# Side-chain substitutions in a minibinder against a Kurthia phage tail assembly chaperone

The target is phage tail assembly chaperone G from Kurthia.

Target sequence: MALYELKLMKRKEIVDGKEQFEYETRKLDFVSIKTTRDALKVKAELEKMANEKEPDEVAILDKQIEFVADIFKVTSDDIWEGLDASTGALTIKNIFEKILGVEELEKDEEKKMAKMMKYMQK

Starting binder sequence: SVKEEFRRVLHKFFDEFEKWPGDNEEARRYLQEKTIPVLALISIGDKAIERAIEILEELIEILKKERAQ

Folding the sequences together gives this model.
Amino acid sequence: MALYELKLMKRKEIVDGKEQFEYETRKLDFVSIKTTRDALKVKAELEKMANEKEPDEVAILDKQIEFVADIFKVTSDDIWEGLDASTGALTIKNIFEKILGVEELEKDEEKKMAKMMKYMQK
Amino acid sequence: SVKEEFRRVLHKFFDEFEKWPGDNEEARRYLQEKTIPVLALISIGDKAIERAIEILEELIEILKKERAQ
Repeated sequence: MALYELKLMKRKEIVDGKEQFEYETRKLDFVSIKTTRDALKVKAELEKMANEKEPDEVAILDKQIEFVADIFKVTSDDIWEGLDASTGALTIKNIFEKILGVEELEKDEEKKMAKMMKYMQK
Repeated sequence: SVKEEFRRVLHKFFDEFEKWPGDNEEARRYLQEKTIPVLALISIGDKAIERAIEILEELIEILKKERAQ
């Protein structure tokens, strides 16, 4: 069973007037001590960015995406284009937290956030 | 802890969002834009979580102003 999965939309087609999506799932079954060390280094860099007088939150997200892309062996653009806008940030957050072993939000909190983000998308 | 404080503020934000009529497109776009970085920040560390709390508190105040209209 994979420890981590990243499901990315790769292709959208219109079939019989309905959108059809093709997904590719990347799996991570093993986290080496090198990967853990790299994650801690990225976390330290992100903490410095967050402590700036005027933090650049988009740059912070982009750096998280770059790290996730590296460990799943995809490009950052694959993630930017392949994750749903309504849930993509939650996906990246959960992967990053799980690799670092930090406390996650409760499932009901994540569901409410996802519903809100979907509502706000329009 | 800072994470517990975040969750308390998050629930307050949920409560205000549910009361919001949702008819102001500019506010909706701003809320969407700011919710994304909140999620990015909470996975990093205590100082980033404090920034995420500040963002949520701003959004709560915006929602309160929208409701008072």

All structures and binding effects described here are computational predictions, not measurements.

## 1. L10F and R51N

With L10F and R51N in the binder, predicted binding is much weaker than for the starting design, which remains the working design. In helix 1, L10 only grazes target E109 and M113, whereas phenylalanine rests against both. In helix 3, R51 gives up its salt bridge to target E57, and asparagine hydrogen-bonds to the backbone of target A50 instead. Lost charge pairing or crowding by the ring could be responsible.

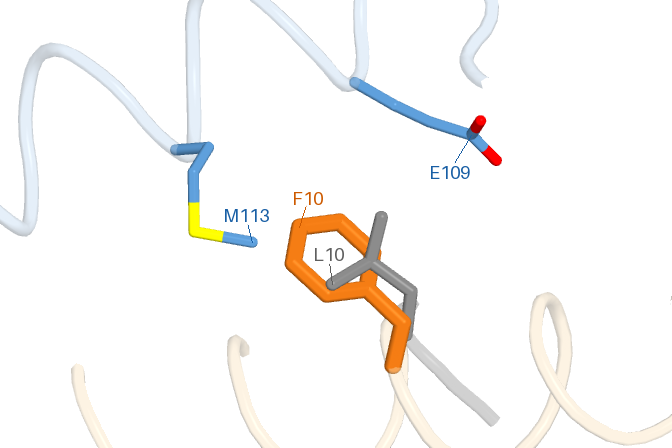
L10F beside target E109 and M113, with the old side chain gray, the new one orange and target residues blue. Each close-up shows one of several predicted models, with close polar atoms joined by dashes; the text follows the consensus of the predictions, so the two can differ.

## 2. P21K

P21K leaves predicted binding essentially unchanged and is not kept. Proline and lysine at this loop position both merely brush target Y119, so the side chain seems to contribute little.

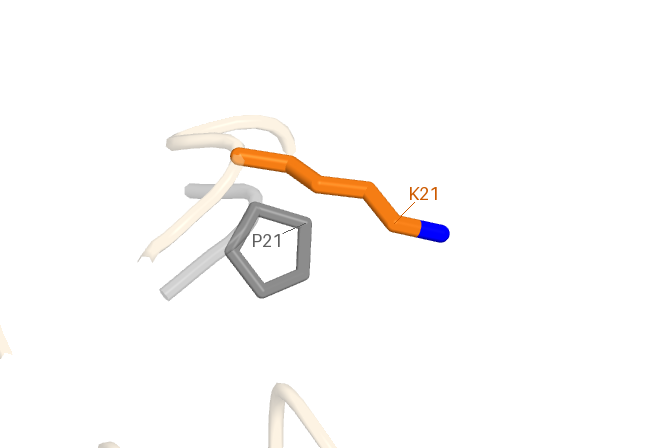
P21K, with no target residue close enough to be drawn.

## 3. R7E

R7E is predicted to weaken binding and is discarded. From helix 1, R7 forms salt bridges with target E106 and E109. Glutamate puts a negative charge beside those same carboxylates, probably turning attraction into repulsion. Binder F14 also loses contact with target M116.

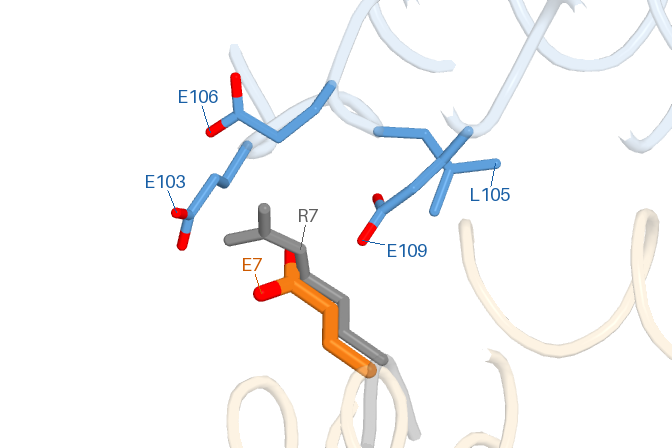
R7E near target E103, L105, E106 and E109.

## 4. R29K and Q32L

The variant carrying R29K and Q32L is a better predicted binder and becomes the working design. Both sites lie in helix 2, but neither residue at position 29 holds a lasting target contact. Q32 lies against target M120 and Q121, and leucine extends this to M117. Binder F13 gains contact with M120 as T35 loses it, and the P21 backbone gains a hydrogen bond to target Y119. A nonpolar side chain among methionines is a plausible explanation, although neither substitution is tested alone.

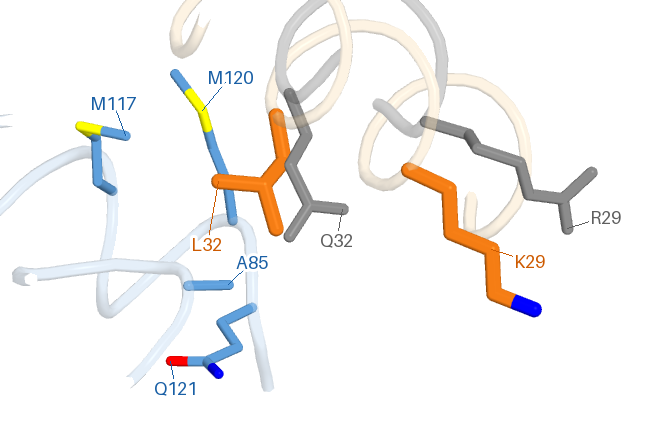
Q32L and R29K, shown with target A85, M117, M120 and Q121.

## 5. F14D

Predicted binding is weaker with F14D, so phenylalanine stays. Its ring projects from helix 1 against target E109, K112, M113 and M116, whereas aspartate offers only a salt bridge to K112. That bridge and new contacts from binder K3, F6 and R7 apparently cannot replace the broad nonpolar surface.

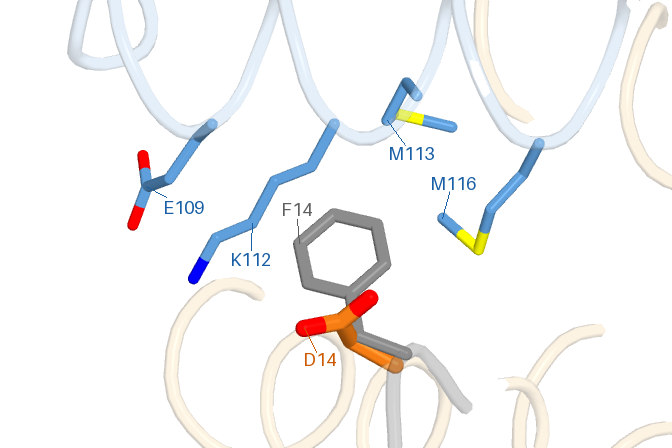
F14D among target E109, K112, M113 and M116.

## 6. R7Q and I44W

Together, R7Q and I44W are predicted to diminish binding greatly, and both are dropped. Neutral glutamine loses the arginine's salt bridges to target E106 and E109 and its hydrogen bond to the E104 backbone. In helix 2, I44 contacts target L46 and E47 and makes a backbone hydrogen bond to K43. Tryptophan lies against target K43, L46, Q64 and F96 but lacks that bond, while binder L39 and S43 lose contacts. Its bulk may unseat the helix, compounding the loss of charge.

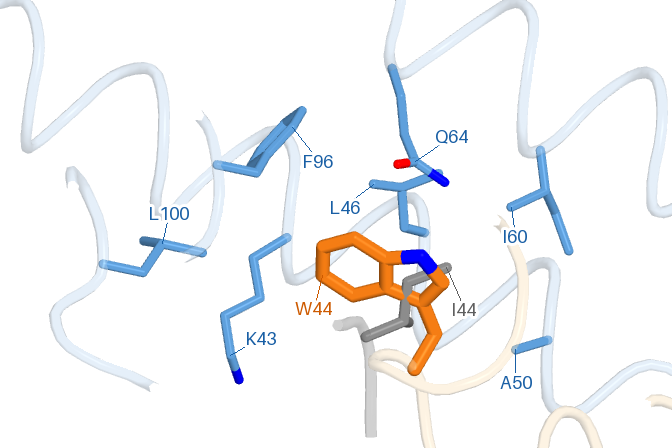
I44W with target K43, L46, A50, I60, Q64, F96 and L100.

## 7. F13K and G45K

By the model, the variant with F13K and G45K is far less likely to bind, and it is set aside. F13 in helix 1 covers target M116 and M120, while G45 in a loop scarcely reaches target E47. The variant cannot be placed reliably, so its contacts are unknown. Lysine may suit the methionines poorly, or the loop may need glycine's flexibility.

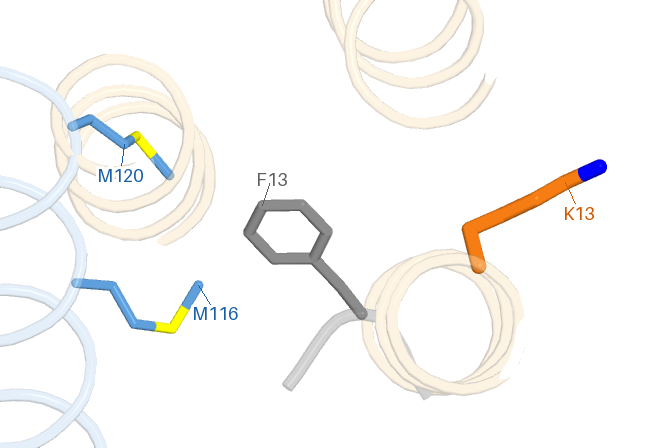
F13K by target M116 and M120, with the variant laid onto the earlier design's pose.

## 8. P21E and L32D

Combining P21E with L32D gives a poorer predicted binder, which is not retained. Glutamate preserves the loop's backbone hydrogen bond to target Y119. Aspartate still touches target M120 and hydrogen-bonds to Q121, but no longer reaches M117. Among other shifts, binder F13 loses M120. The pattern reverses part of variant 4 and again suggests that position 32 is best nonpolar, though P21E may contribute.

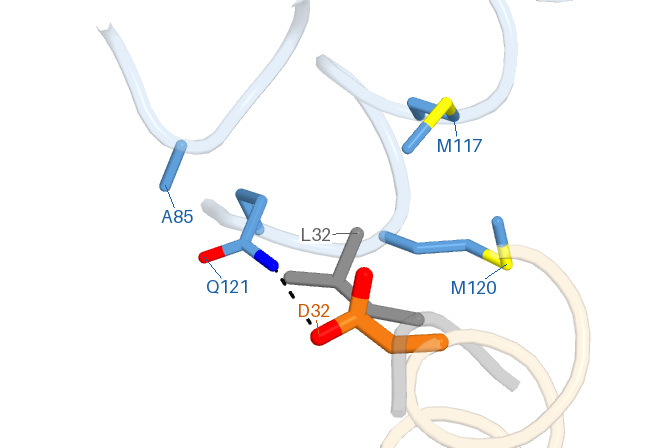
L32D beside target A85, M117, M120 and Q121.

## 9. L10R and R28L

L10R with R28L is predicted to weaken binding severely, and the working design stands. L10 sits against target E109, while R28 in helix 2 lies along target M120 and K122 and hydrogen-bonds to the K122 backbone. Leucine's side chain cannot make that bond, and arginine may fit badly at position 10. With no dependable model of the complex, both explanations remain conjecture.

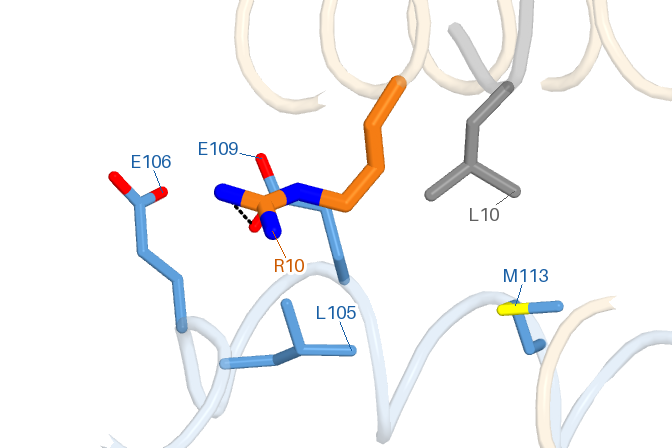
L10R near target L105, E106, E109 and M113.

## 10. R7A and I44M

Predicted binding is much weaker with R7A and I44M, and neither is kept. Alanine makes no persistent target contact, forfeiting the salt bridges to E106 and E109. Methionine reaches target K43, L46 and F96 but, like tryptophan, loses the E47 contact and the backbone hydrogen bond to K43. The drop exceeds that for R7E alone, suggesting that position 44 shares the cost.

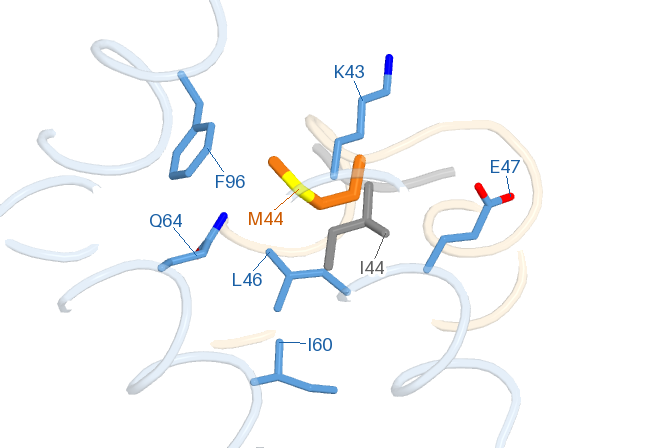
I44M with target K43, L46, E47, I60, Q64 and F96.

## 11. L10R and F13D

The pairing of L10R and F13D yields a far poorer predicted binder and is abandoned. Charged groups replace the leucine next to target E109 and the ring over target M116 and M120, and no trustworthy bound arrangement emerges. As in variants 7 and 9, this face of helix 1 may need to stay nonpolar, but no variant isolates either position.

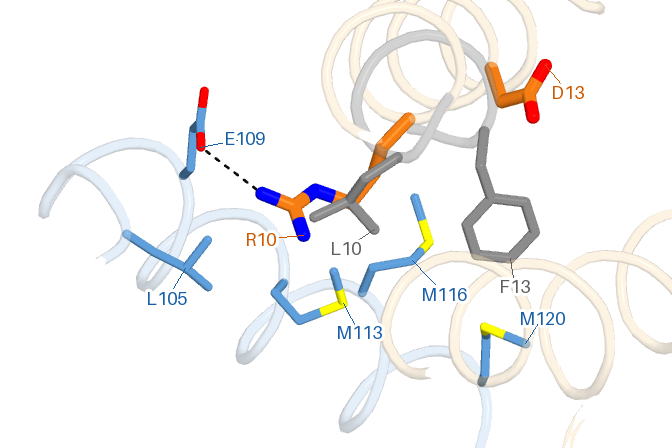
L10R and F13D facing target L105, E109, M113, M116 and M120.

## 12. A40S

A40S is predicted to strengthen binding and joins R29K and Q32L in the working design. In helix 2, A40 touches target L61 and hydrogen-bonds to Q64 through its backbone. Serine keeps both interactions and adds a side-chain hydrogen bond to Q64, while binder S43 loses its own bond to that residue. The small hydroxyl group probably supplies a well-placed polar partner without crowding the site.

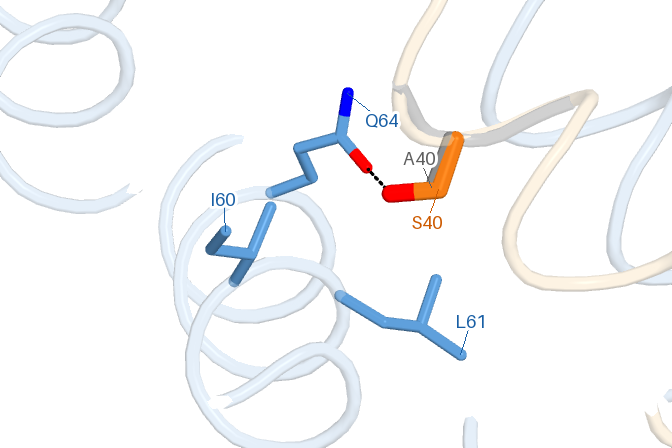
A40S next to target I60, L61 and Q64.

## 13. P37I and I62F

P37I and I62F make no appreciable difference to predicted binding and are not carried forward. At position 37 in helix 2, isoleucine leans on target E57 as proline does. Position 62 in helix 3 stays clear of the target with either residue. A new contact between binder F6 and target L105 brings no evident benefit.

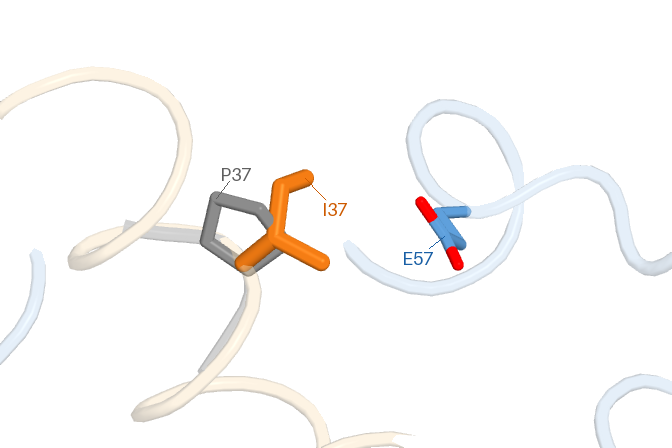
P37I beside target E57.

## 14. I44L and R51K

With I44L and R51K, the design is less likely to bind, by the model, so both are reverted. Leucine retains target L46 but loses E47 and the backbone hydrogen bond to K43, and binder S40 parts from target L61. Lysine lies against target A50, N51 and P55 without the arginine's salt bridge to E57. Although the substitutions are conservative, isoleucine's branching and arginine's reach may each matter.

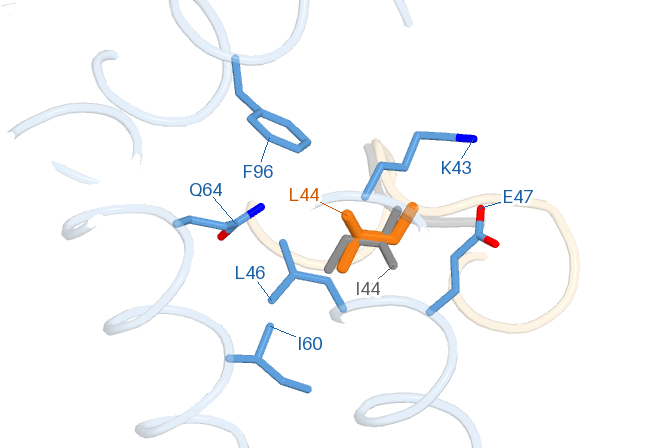
I44L with target K43, L46, E47, I60, Q64 and F96.

## 15. F6K and F17D

F6K and F17D together are predicted to diminish binding sharply and are discarded. In helix 1, F6 only skims target L105, whereas F17 nestles against target M116, Y119 and M120. The variant's position on the target is unresolved. Trading the well-engaged F17 ring for a carboxylate is the likelier cause, though F6K could also disturb the binder's fold.

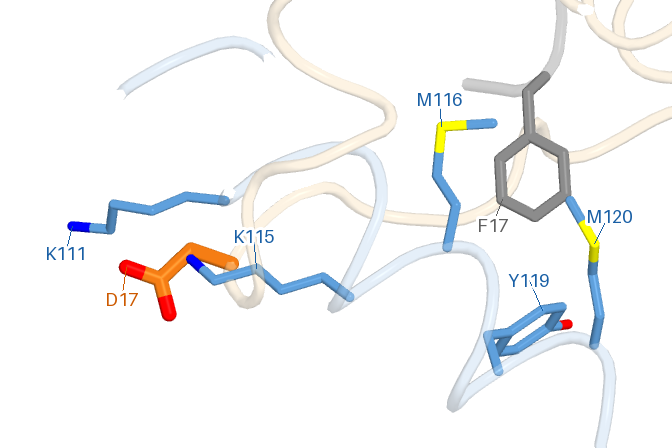
F17D by target K111, K115, M116, Y119 and M120, with the variant laid onto the earlier design's pose.

## 16. D23E

Predicted binding is about the same with D23E, which is not adopted. Neither acidic residue at this loop position keeps a contact with the target, so the extra methylene group presumably has little to act on.

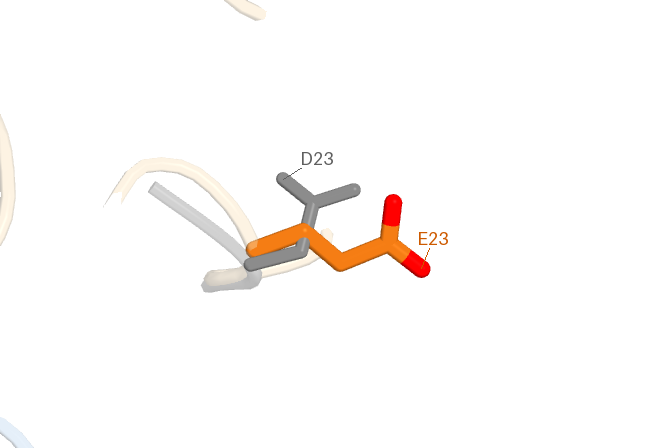
D23E, with no target residue near enough to be drawn.

## The resulting design and the target's preferences

The best design is variant 12, carrying R29K, Q32L and A40S. Its predicted binding is much stronger than that of the starting design, and its interface is modelled with confidence.

Final binder sequence: SVKEEFRRVLHKFFDEFEKWPGDNEEARKYLLEKTIPVLSLISIGDKAIERAIEILEELIEILKKERAQ

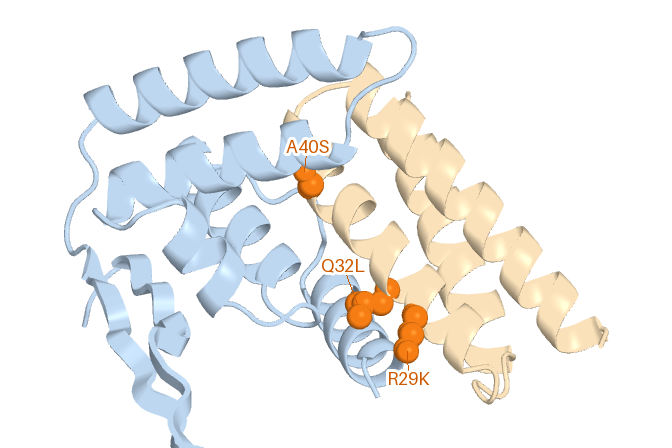
The final complex, with the target pale blue, the binder pale orange and side chains that differ from the start as orange spheres.

The predictions favor a broad nonpolar surface against target M113, M116, M117 and M120. The binder provides it through aromatic F13, F14 and F17 and aliphatic L32, alongside L31, T35 and L39, which are never varied. Leucine is also preferred at nearby position 10.

Around this patch, the predictions favor specific polar partners: arginine at binder position 7 for target E106 and E109, and a small hydroxyl side chain at 40 for target Q64. Arginine at 51 for target E57, arginine at 28 for the target's K122 backbone, and isoleucine at 44 against target L46 and E47 also appear worth keeping, although that evidence comes from paired substitutions.

The changes to avoid, by these predictions, are charged residues on the methionine-facing surface, an acidic residue at position 7, and reshaping of the side chain at 44. Binder positions 21, 23, 37 and 62 tolerate some substitution but show no predicted gain.